The target here is terminase.

Target sequence: MAVPSAKVLREYLGEDYEESDEELIKLYVETHQFYRRLQKEVKSSKLMYEYTNKAGATNMVKNPLSIELTKTVQTLNNLLKSLGLTPSQRKKLNQGNGSGEDDDDFDDF

Starting design: SSKRNFLIQELKNLISLIERVKPDDPEIQKRAKELKKVLKKLEKGENLKDLAKETRKVLDKIESDNWVIKFYVKLIKSFEKLI

Predicted structure:
């Protein structure tokens, strides 16, 4: 089970859970399910394919769906940030107010 | 703001997708052009609630069998409820 359920997300929020989080929780679960489907579709197709432009030049181009995998990872991270559930945010929450800065570093995720 | 940035990013994702997978469909390309106008206004900092409503009106006109386009349309419509 790779996609966290809405129940699991509510458990991670714990005392910080609010009913207003339900739309974000739904978006995250649905986006994660979309990501899994993209992964299956990309695995079943070529990562690169030939494209011949109108001038007759042939190039290797990325599979359009592989581009969407990267974009969807970014979307999932942004939804987690909106929920306060990135690893950095969980560390700040568990430590109270010990660290005041947001995680400005690019997430390799 | 976080909500503005999310809407901007997902509109860019949808527009880019439409241009790549439906380049010869004049109706959906017209929708993409309308979304680009909204995107420019979002980047200028115009009113987020008004632009979310404008976005919704354009998205309601998009009809596509492409499951990836359908996902982005649904994602953006659902996120608009939070604005």
């Amino acid at each position: 089970m790779a996609v966290p359920s809405a129940k699991v997300l509510r458990e991670y929020l714990g005392e910080d859970y609010e009913e207003s989080d339900e739309e974000l929780i739904k978006l995250y679960v649905e986006t994660h399910q979309f990501y899994r489907r993209l992964q299956k579709e990309v695995k079943s197709s070529k990562l690169m394919y030939e494209y011949t432009n109108k001038a007759g030049a042939t190039n290797m181009v990325k599979n359009p769906l592989s581009i969407e995998l990267t974009k969807t990872v970014q979307t999932l991270n942004n939804l987690l940030k909106s929920l306060g559930l990135t690893p950095s945010q969980r560390k700040k929450l568990n430590q109270g107010n010990g660290s005041g800065e947001d995680d400005d570093d690019f997430d390799d995720f | 703001s976080s909500k503005r940035n999310f809407l901007i990013q997902e509109l860019k994702n949808l527009i880019s997708l439409i241009e790549r997978v439906k380049p010869d469909d004049p109706e959906i390309q017209k929708r993409a052009k309308e979304l680009k106008k909204v995107l420019k206004k979002l980047e200028k900092g115009e009113n987020l609630k008004d632009l979310a409503k404008e976005t919704r009106k354009v998205l309601d006109k998009i009809e596509s069998d492409n499951w990836v386009i359908k996902f982005y349309v649904k994602l953006i419509k659902s996120f608009e409820k939070l604005i």

Everything said here about structure and binding is computed from predicted structures; none of it has been measured.

## Design 1

The first design combines phenylalanine 71 to leucine, serine 78 to isoleucine and phenylalanine 79 to glutamine. It seems that this variant binds the target far less strongly than the starting design, by the model's estimate, so the start remains the best design so far.

All three residues sit on the binder's helix 4. In the start, Phe71 rests against the target's Thr31 and Phe34, while Ser78 and Phe79 both touch the target's Leu27. The variant has no pose reliable enough to read new contacts from. One likely factor is polarity: glutamine is a poor stand-in for a phenylalanine resting on a leucine. The three changes came together, though, so the blame can't be divided.

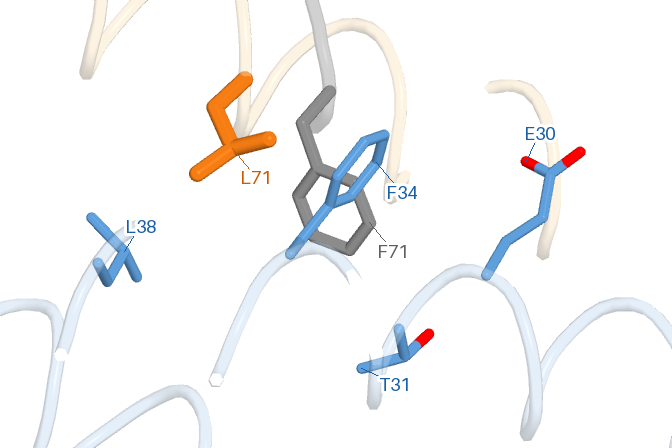
Phenylalanine 71 to leucine, with the old side chain in gray, the new one in orange and the target's Glu30, Thr31, Phe34 and Leu38 in blue. Here and below, any dashes link polar atoms that lie close in one sampled model; only those that persist from model to model count as bonds in the text.

## Design 2

Next come valine 68 to leucine, serine 78 to lysine and phenylalanine 79 to valine, again all on helix 4. With these substitutions, the overall complex is predicted to be much more loosely bound, and the start stays in place.

The contacts are mixed. Leu68 keeps the target's Phe34 and adds Leu65 and Glu68. Lys78 still touches Leu27 and gains a salt bridge with the target's Glu30. Val79, however, only grazes Leu27, and the binder's Arg20 loses its hydrogen bond to the backbone of the target's Pro64. Perhaps valine is simply too small to replace the phenylalanine ring. New contacts elsewhere don't guarantee a better prediction.

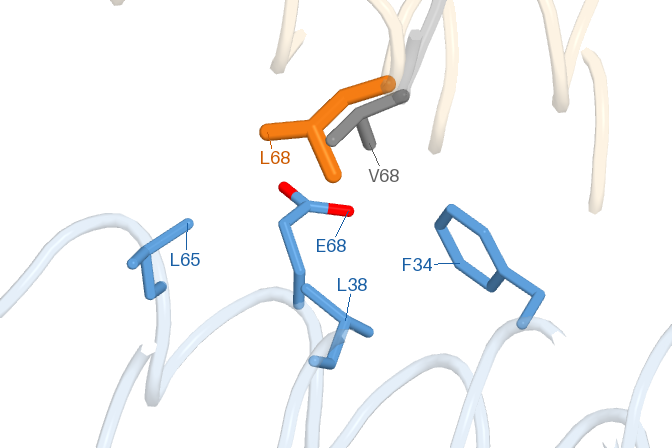
Valine 68 to leucine, shown with the target's Phe34, Leu38, Leu65 and Glu68.

## Design 3

Here we have glutamine 9 to methionine and leucine 17 to isoleucine on helix 1, plus lysine 74 to valine on helix 4. Model says this set weakens the interface with the target, and the start is still the best design so far.

Gln9 sits against the target's Gln74; Met9 makes only slight contact with Thr75 and Asn78. Ile17 keeps the target's Glu68, as Leu17 did. The clearest change is at position 74, where the lysine's salt bridge with the target's Glu30 disappears. Valine has no charge to offer that glutamate, which probably contributes. Arg20 also loses its hydrogen bond to the Pro64 backbone.

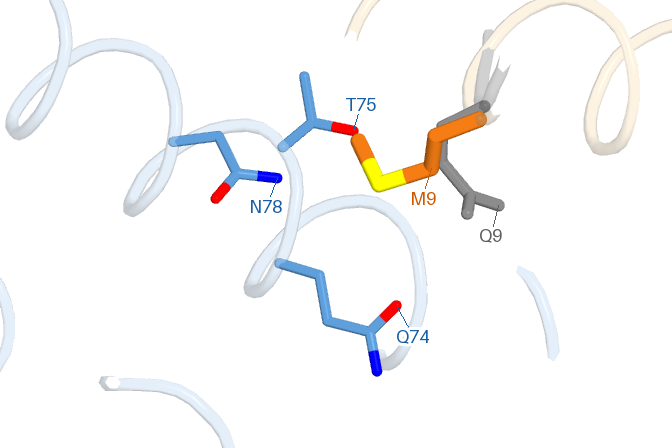
Glutamine 9 to methionine, shown with the target's Gln74, Thr75 and Asn78.

## Design 4

This design has serine 2 to methionine at the start of helix 1, aspartate 24 to lysine in a loop, and arginine 56 to isoleucine on helix 3. For this variant, we'd expect binding to be stronger than the starting design's. It becomes the best design so far, and all three substitutions are carried forward.

Only one of them changes a direct contact. Ser2 has no lasting contact with the target, whereas Met2 rests against the target's Ser82. A longer side chain has more reach, which may help. Positions 24 and 56 touch nothing on the target before or after, so the contacts can't say what they contribute.

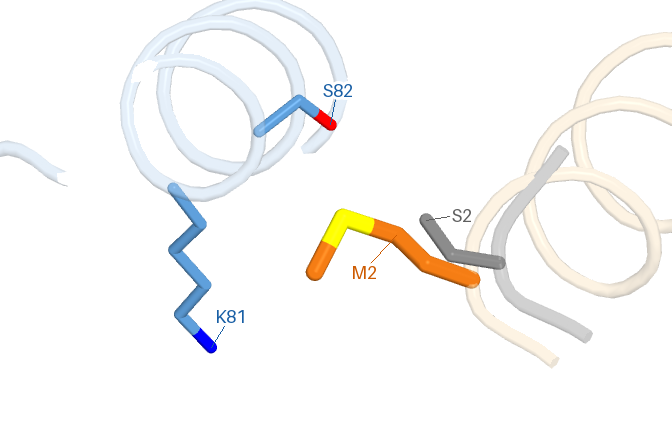
Serine 2 to methionine, shown with the target's Lys81 and Ser82.

## Design 5

Now three helix 1 substitutions: glutamate 10 to valine, asparagine 13 to arginine and arginine 20 to alanine. It seems that this variant binds the target far less strongly than the best design so far, on the model's prediction, and that design is kept.

Glu10 had a hydrogen bond to the target's Thr75; Val10 has no stable contact. Arg13 keeps the target's Lys71 and gains a salt bridge with Glu68. But Ala20 gives up everything Arg20 had: the Pro64 backbone hydrogen bond, the contact with Ile67 and its own salt bridge with Glu68. Alanine is small and uncharged, so it can't replace those interactions. The binder's Ser16 also loses its hydrogen bond to Lys71, and Val68 loses Leu65.

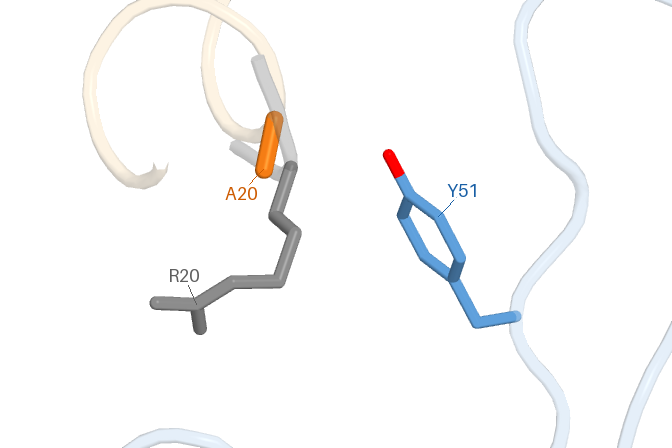
Arginine 20 to alanine, with the old binder laid onto the new pose and the target's Tyr51 shown.

## Design 6

The set is serine 16 to tryptophan on helix 1, lysine 24 to histidine in the loop and leucine 75 to histidine on helix 4. With it, the overall complex is predicted to be much more loosely bound. The best design so far doesn't change.

Ser16 is a small residue with a hydrogen bond to the target's Lys71. Lys24 touches nothing on the target, and Leu75 only brushes the target's Leu27, Thr31 and Thr75. The model can't place the variant with confidence, so we can't trace new contacts. A bulky tryptophan may not fit where serine did, but the other two changes could matter as well.

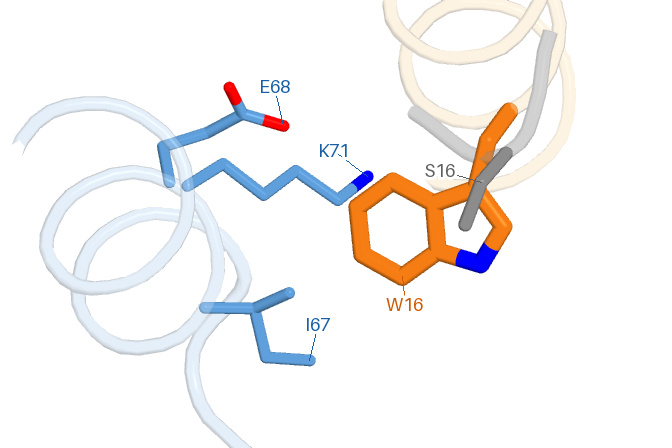
Serine 16 to tryptophan, shown with the target's Ile67, Glu68 and Lys71.

## Design 7

Lysine 24 to tyrosine, tryptophan 67 to glutamate and leucine 75 to histidine come next. Model says this combination greatly weakens the interface with the target, so the best design so far stands.

Trp67, on helix 4, covers a broad patch of the target: Phe34, Arg37, Leu38 and Glu41. Once again the predicted pose is too uncertain to describe what replaces that. Glutamate is smaller, charged and not aromatic, so it is an unlikely substitute beside Phe34 and Leu38, and it would bring negative charge towards Glu41. That's an inference, and histidine 75 is a possible contributor too.

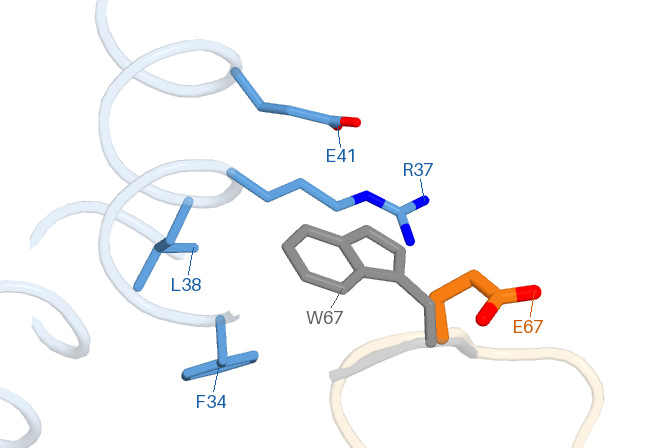
Tryptophan 67 to glutamate, with the variant laid onto the earlier design's pose and the target's Phe34, Arg37, Leu38 and Glu41 shown.

## Design 8

This time the side chains mostly grow: valine 21 to tyrosine on helix 1, then phenylalanine 71 to tryptophan and leucine 82 to tyrosine on helix 4. For this variant, we'd expect binding to be much weaker than that of the best design so far, which is retained.

Tyr21 sits more firmly against the target's Pro64. Trp71 keeps Thr31 and Phe34 and adds Glu30. Tyr82 keeps Leu24 but loses Glu23. Elsewhere, the binder's Val68 loses Phe34 and Leu65, and Arg20 loses the Pro64 backbone. The extra bulk may disturb its neighbours, but the contacts alone don't account for so large a drop.

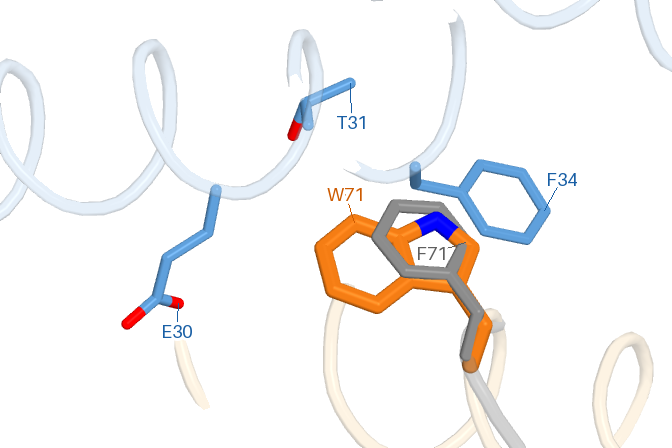
Phenylalanine 71 to tryptophan, shown with the target's Glu30, Thr31 and Phe34.

## Design 9

Asparagine 13 to serine and leucine 17 to serine, on helix 1, are joined by phenylalanine 79 to glycine on helix 4. It seems that this variant binds the target far less strongly than the best design so far, according to the model, and nothing is carried forward.

Before the change, Asn13 rests against the target's Lys71, Leu17 against Glu68 and Phe79 against Leu27. Afterwards there's no dependable pose to compare. All three side chains shrink, and glycine has no side chain beyond a hydrogen, so a loss of contact surface is a reasonable guess.

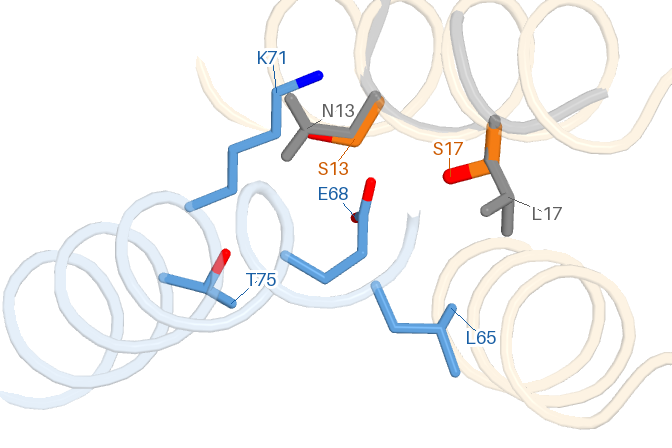
Asparagine 13 to serine and leucine 17 to serine, with the variant laid onto the earlier design's pose and the target's Leu65, Glu68, Lys71 and Thr75 shown.

## Design 10

Here the substitutions are glutamate 10 to glutamine, leucine 17 to tyrosine and phenylalanine 79 to tyrosine. With them, the overall complex is predicted to be more tightly bound. This is the new best design so far, and all three are carried forward.

Gln10 keeps the hydrogen bond to the target's Thr75. Tyr17 still rests against Glu68, and Tyr79 against Leu27. Both tyrosines offer a ring plus a polar group, which may suit these spots, though no single change can claim the gain. Arg20 loses its hydrogen bond to the Pro64 backbone here, and Val68 loses Leu65, so neither contact is indispensable.

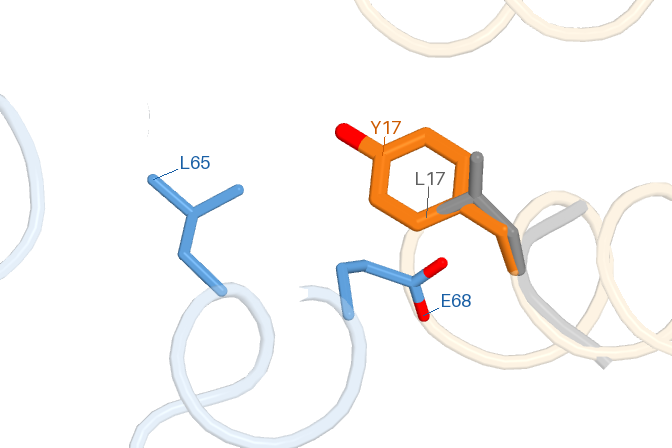
Leucine 17 to tyrosine, shown with the target's Leu65 and Glu68.

## Design 11

On helix 1 we have phenylalanine 6 to tyrosine and glutamine 10 to lysine; on helix 4, lysine 74 to glutamate. Model says this set greatly weakens the interface with the target. Design 10 remains the best design so far.

Tyr6 keeps all of Phe6's target contacts: Thr75, Asn78 and Leu79. Lys10 keeps the hydrogen bond to Thr75. The visible loss is at position 74, where the salt bridge with the target's Glu30 goes. Swapping a positive charge for a negative one near a glutamate should be unfavourable, and that is the likeliest reason on view.

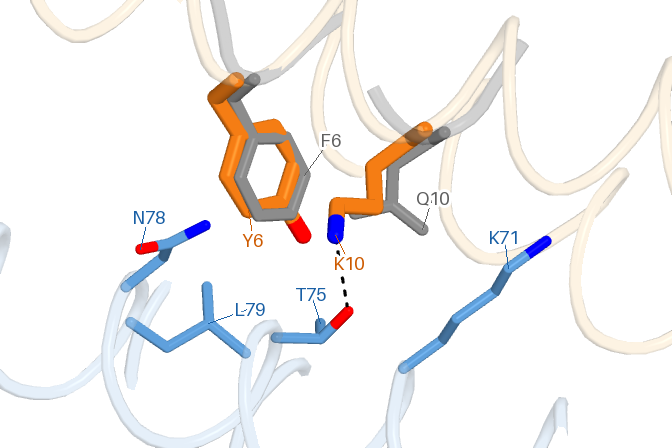
Phenylalanine 6 to tyrosine and glutamine 10 to lysine, shown with the target's Lys71, Thr75, Asn78 and Leu79.

## Design 12

Phenylalanine 6 to tyrosine appears again, now with arginine 20 to isoleucine and valine 68 to isoleucine. For this variant, we'd expect binding to be much weaker than that of the best design so far, which stays put.

Tyr6 keeps the target's Thr75 and Leu79 but loses Asn78. Ile20 touches Pro64 and Ile67, yet it can't form the arginine's salt bridge with Glu68, since it has no charge. That may well cost something. Ile68 actually gains contacts, adding Leu38 and Glu68 to Phe34, and the backbone of the binder's Asn13 gains a hydrogen bond to Lys71.

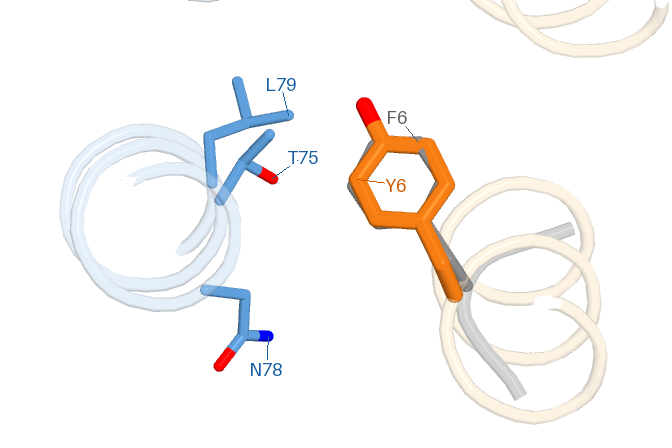
Phenylalanine 6 to tyrosine, shown with the target's Thr75, Asn78 and Leu79.

## Design 13

This design has tyrosine 17 to phenylalanine, leucine 75 to alanine and serine 78 to glutamate. It seems that this variant binds the target about as strongly as the best design so far, by prediction, so there's no reason to replace it.

Phe17 keeps the contact with the target's Glu68. Ala75 touches only Leu27, and lightly. Glu78 trades Ser78's contact with Leu27 for a salt bridge with Lys26, but it also sits near Glu23, which has the same charge. Those opposing charge effects may roughly cancel.

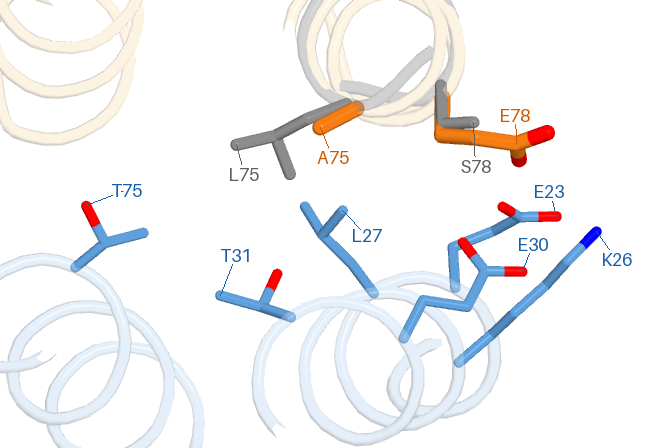
Serine 78 to glutamate and leucine 75 to alanine, shown with the target's Glu23, Lys26, Leu27, Glu30, Thr31 and Thr75.

## Design 14

Three helix 4 substitutions follow: phenylalanine 71 to serine, tyrosine 72 to phenylalanine and leucine 82 to isoleucine. With these, the overall complex is predicted to be much more loosely bound, and the best design so far is unchanged.

Ser71 keeps the target's Phe34 but loses Thr31. Phe72 gains Phe34 but gives up Tyr72's hydrogen bond to Glu68. Ile82 keeps both Glu23 and Leu24. The binder's Lys74 also loses its salt bridge with Glu30. Serine is small and polar, a weak match for Phe34, which probably contributes.

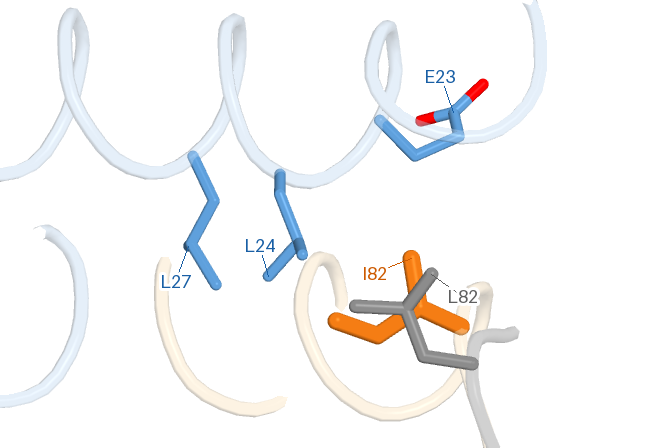
Leucine 82 to isoleucine, shown with the target's Glu23, Leu24 and Leu27.

## Design 15

Now tyrosine 17 to histidine, phenylalanine 71 to methionine and lysine 81 to leucine. Model says this trio greatly weakens the interface with the target, and the best design so far holds.

His17 keeps Glu68 and adds a hydrogen bond to it. Met71 keeps Phe34 but loses Thr31. Lys81 sat near the target's Lys26, a like charge, and Leu81 has no lasting contact, so relieving that repulsion brings no overall gain here. Lys74 loses its salt bridge with Glu30, a plausible part of the cost.

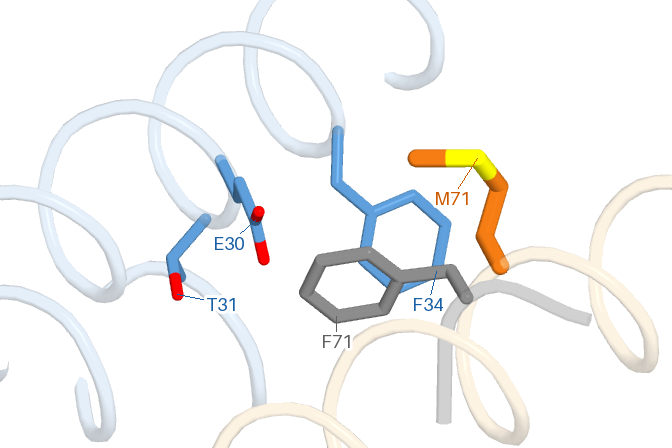
Phenylalanine 71 to methionine, shown with the target's Glu30, Thr31 and Phe34.

## Design 16

Glutamine 10 to asparagine, phenylalanine 71 to leucine and leucine 82 to phenylalanine make up this one. For this variant, we'd expect binding to be much weaker than that of the best design so far, which is kept.

The binder's pose shifts. Asn10, one carbon shorter than glutamine, loses the hydrogen bond to the target's Thr75. Leu71 keeps only Phe34, while Phe82 adds Leu27 to Glu23 and Leu24. Phe6 loses Thr75, and Lys74 loses Glu30. With the whole binder moved, these losses can't be pinned on one substitution.

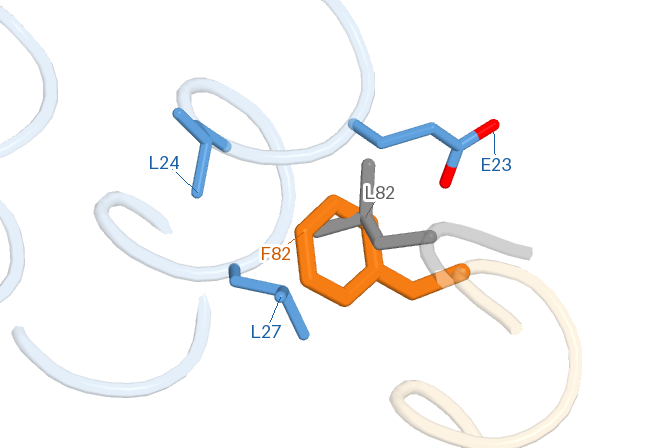
Leucine 82 to phenylalanine, shown with the target's Glu23, Leu24 and Leu27.

## Design 17

The substitutions are phenylalanine 6 to isoleucine, lysine 74 to arginine and lysine 81 to isoleucine. It seems that this variant binds the target far less strongly than the best design so far, as the model sees it, and that design stays.

Ile6 loses the target's Thr75, Asn78 and Leu79, and merely skims Ser82. Arg74 keeps the positive charge but has only a faint contact with Glu30. Ile81 has no stable contact. Isoleucine lacks the size and the ring of phenylalanine, which may explain the loss at position 6.

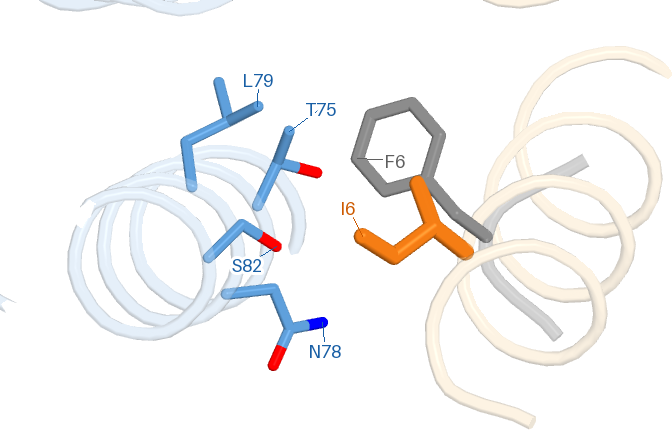
Phenylalanine 6 to isoleucine, shown with the target's Thr75, Asn78, Leu79 and Ser82.

## Design 18

Last, phenylalanine 6 to leucine, arginine 20 to methionine and leucine 82 to tryptophan. With this set, the overall complex is predicted to be much more loosely bound, so design 10 is still the best.

Leu6 has only light contact with the target's Asn78, Leu79 and Ser82. Met20 touches Pro64 and Ile67 but, being uncharged, can't keep the salt bridge with Glu68. Trp82 gains Leu27, yet Lys74 loses Glu30. The lost charge pairs may outweigh the added bulk.

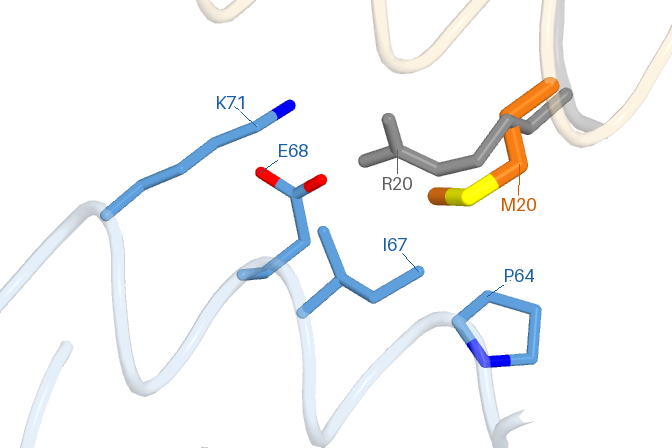
Arginine 20 to methionine, shown with the target's Pro64, Ile67, Glu68 and Lys71.

## The best design overall

Design 10 is the overall best, predicted to bind far more strongly than the start. It carries methionine 2, glutamine 10, tyrosine 17, lysine 24, isoleucine 56 and tyrosine 79.

Final sequence: SMKRNFLIQQLKNLISYIERVKPKDPEIQKRAKELKKVLKKLEKGENLKDLAKETIKVLDKIESDNWVIKFYVKLIKSYEKLI

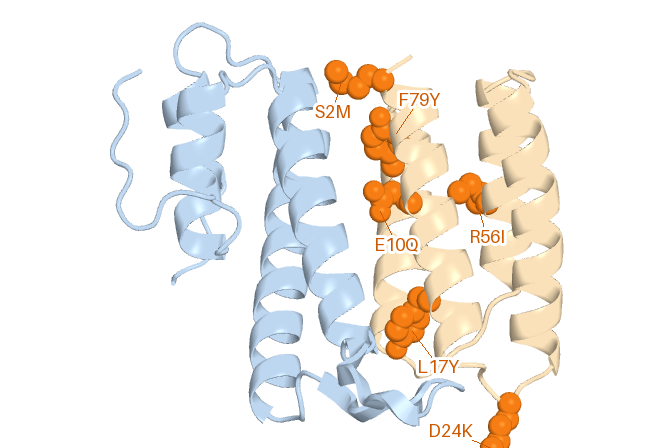
The whole final complex, with the target in pale blue, the binder in pale orange and the side chains that differ from the start as orange spheres.

## What this target wants from a binder

Every substitution was tested in company, so these are leanings, not rules. The predictions favor two helices, 1 and 4, working together.

On helix 4, they favor large aromatic residues: Trp67 across Phe34, Arg37, Leu38 and Glu41, and Phe71 against Thr31 and Phe34. Every set that changed either did much worse, even when tryptophan replaced Phe71. Position 79 favors an aromatic ring against Leu27; glutamine, valine and glycine all appeared in much weaker sets. Leu82 is best left alone, since larger and similar-sized replacements alike came with losses.

On helix 1, Phe6 is favored against Thr75, Asn78 and Leu79. Even tyrosine, which kept most or all of those contacts, appeared only in poor sets. Gln10 suits Thr75, and position 17 accepts tyrosine or phenylalanine beside Glu68.

Charge matters too. The predictions favor Lys74 facing Glu30 and Arg20 facing Glu68; uncharged replacements at either came with weaker predicted binding, as did a reversed charge at 74. Position 78 is more forgiving, with serine and glutamate both workable.

What to avoid, then, is shrinking the aromatic residues, removing those positive charges, or judging a design by its contact gains alone. Several variants gained contacts and were still predicted to bind far more weakly.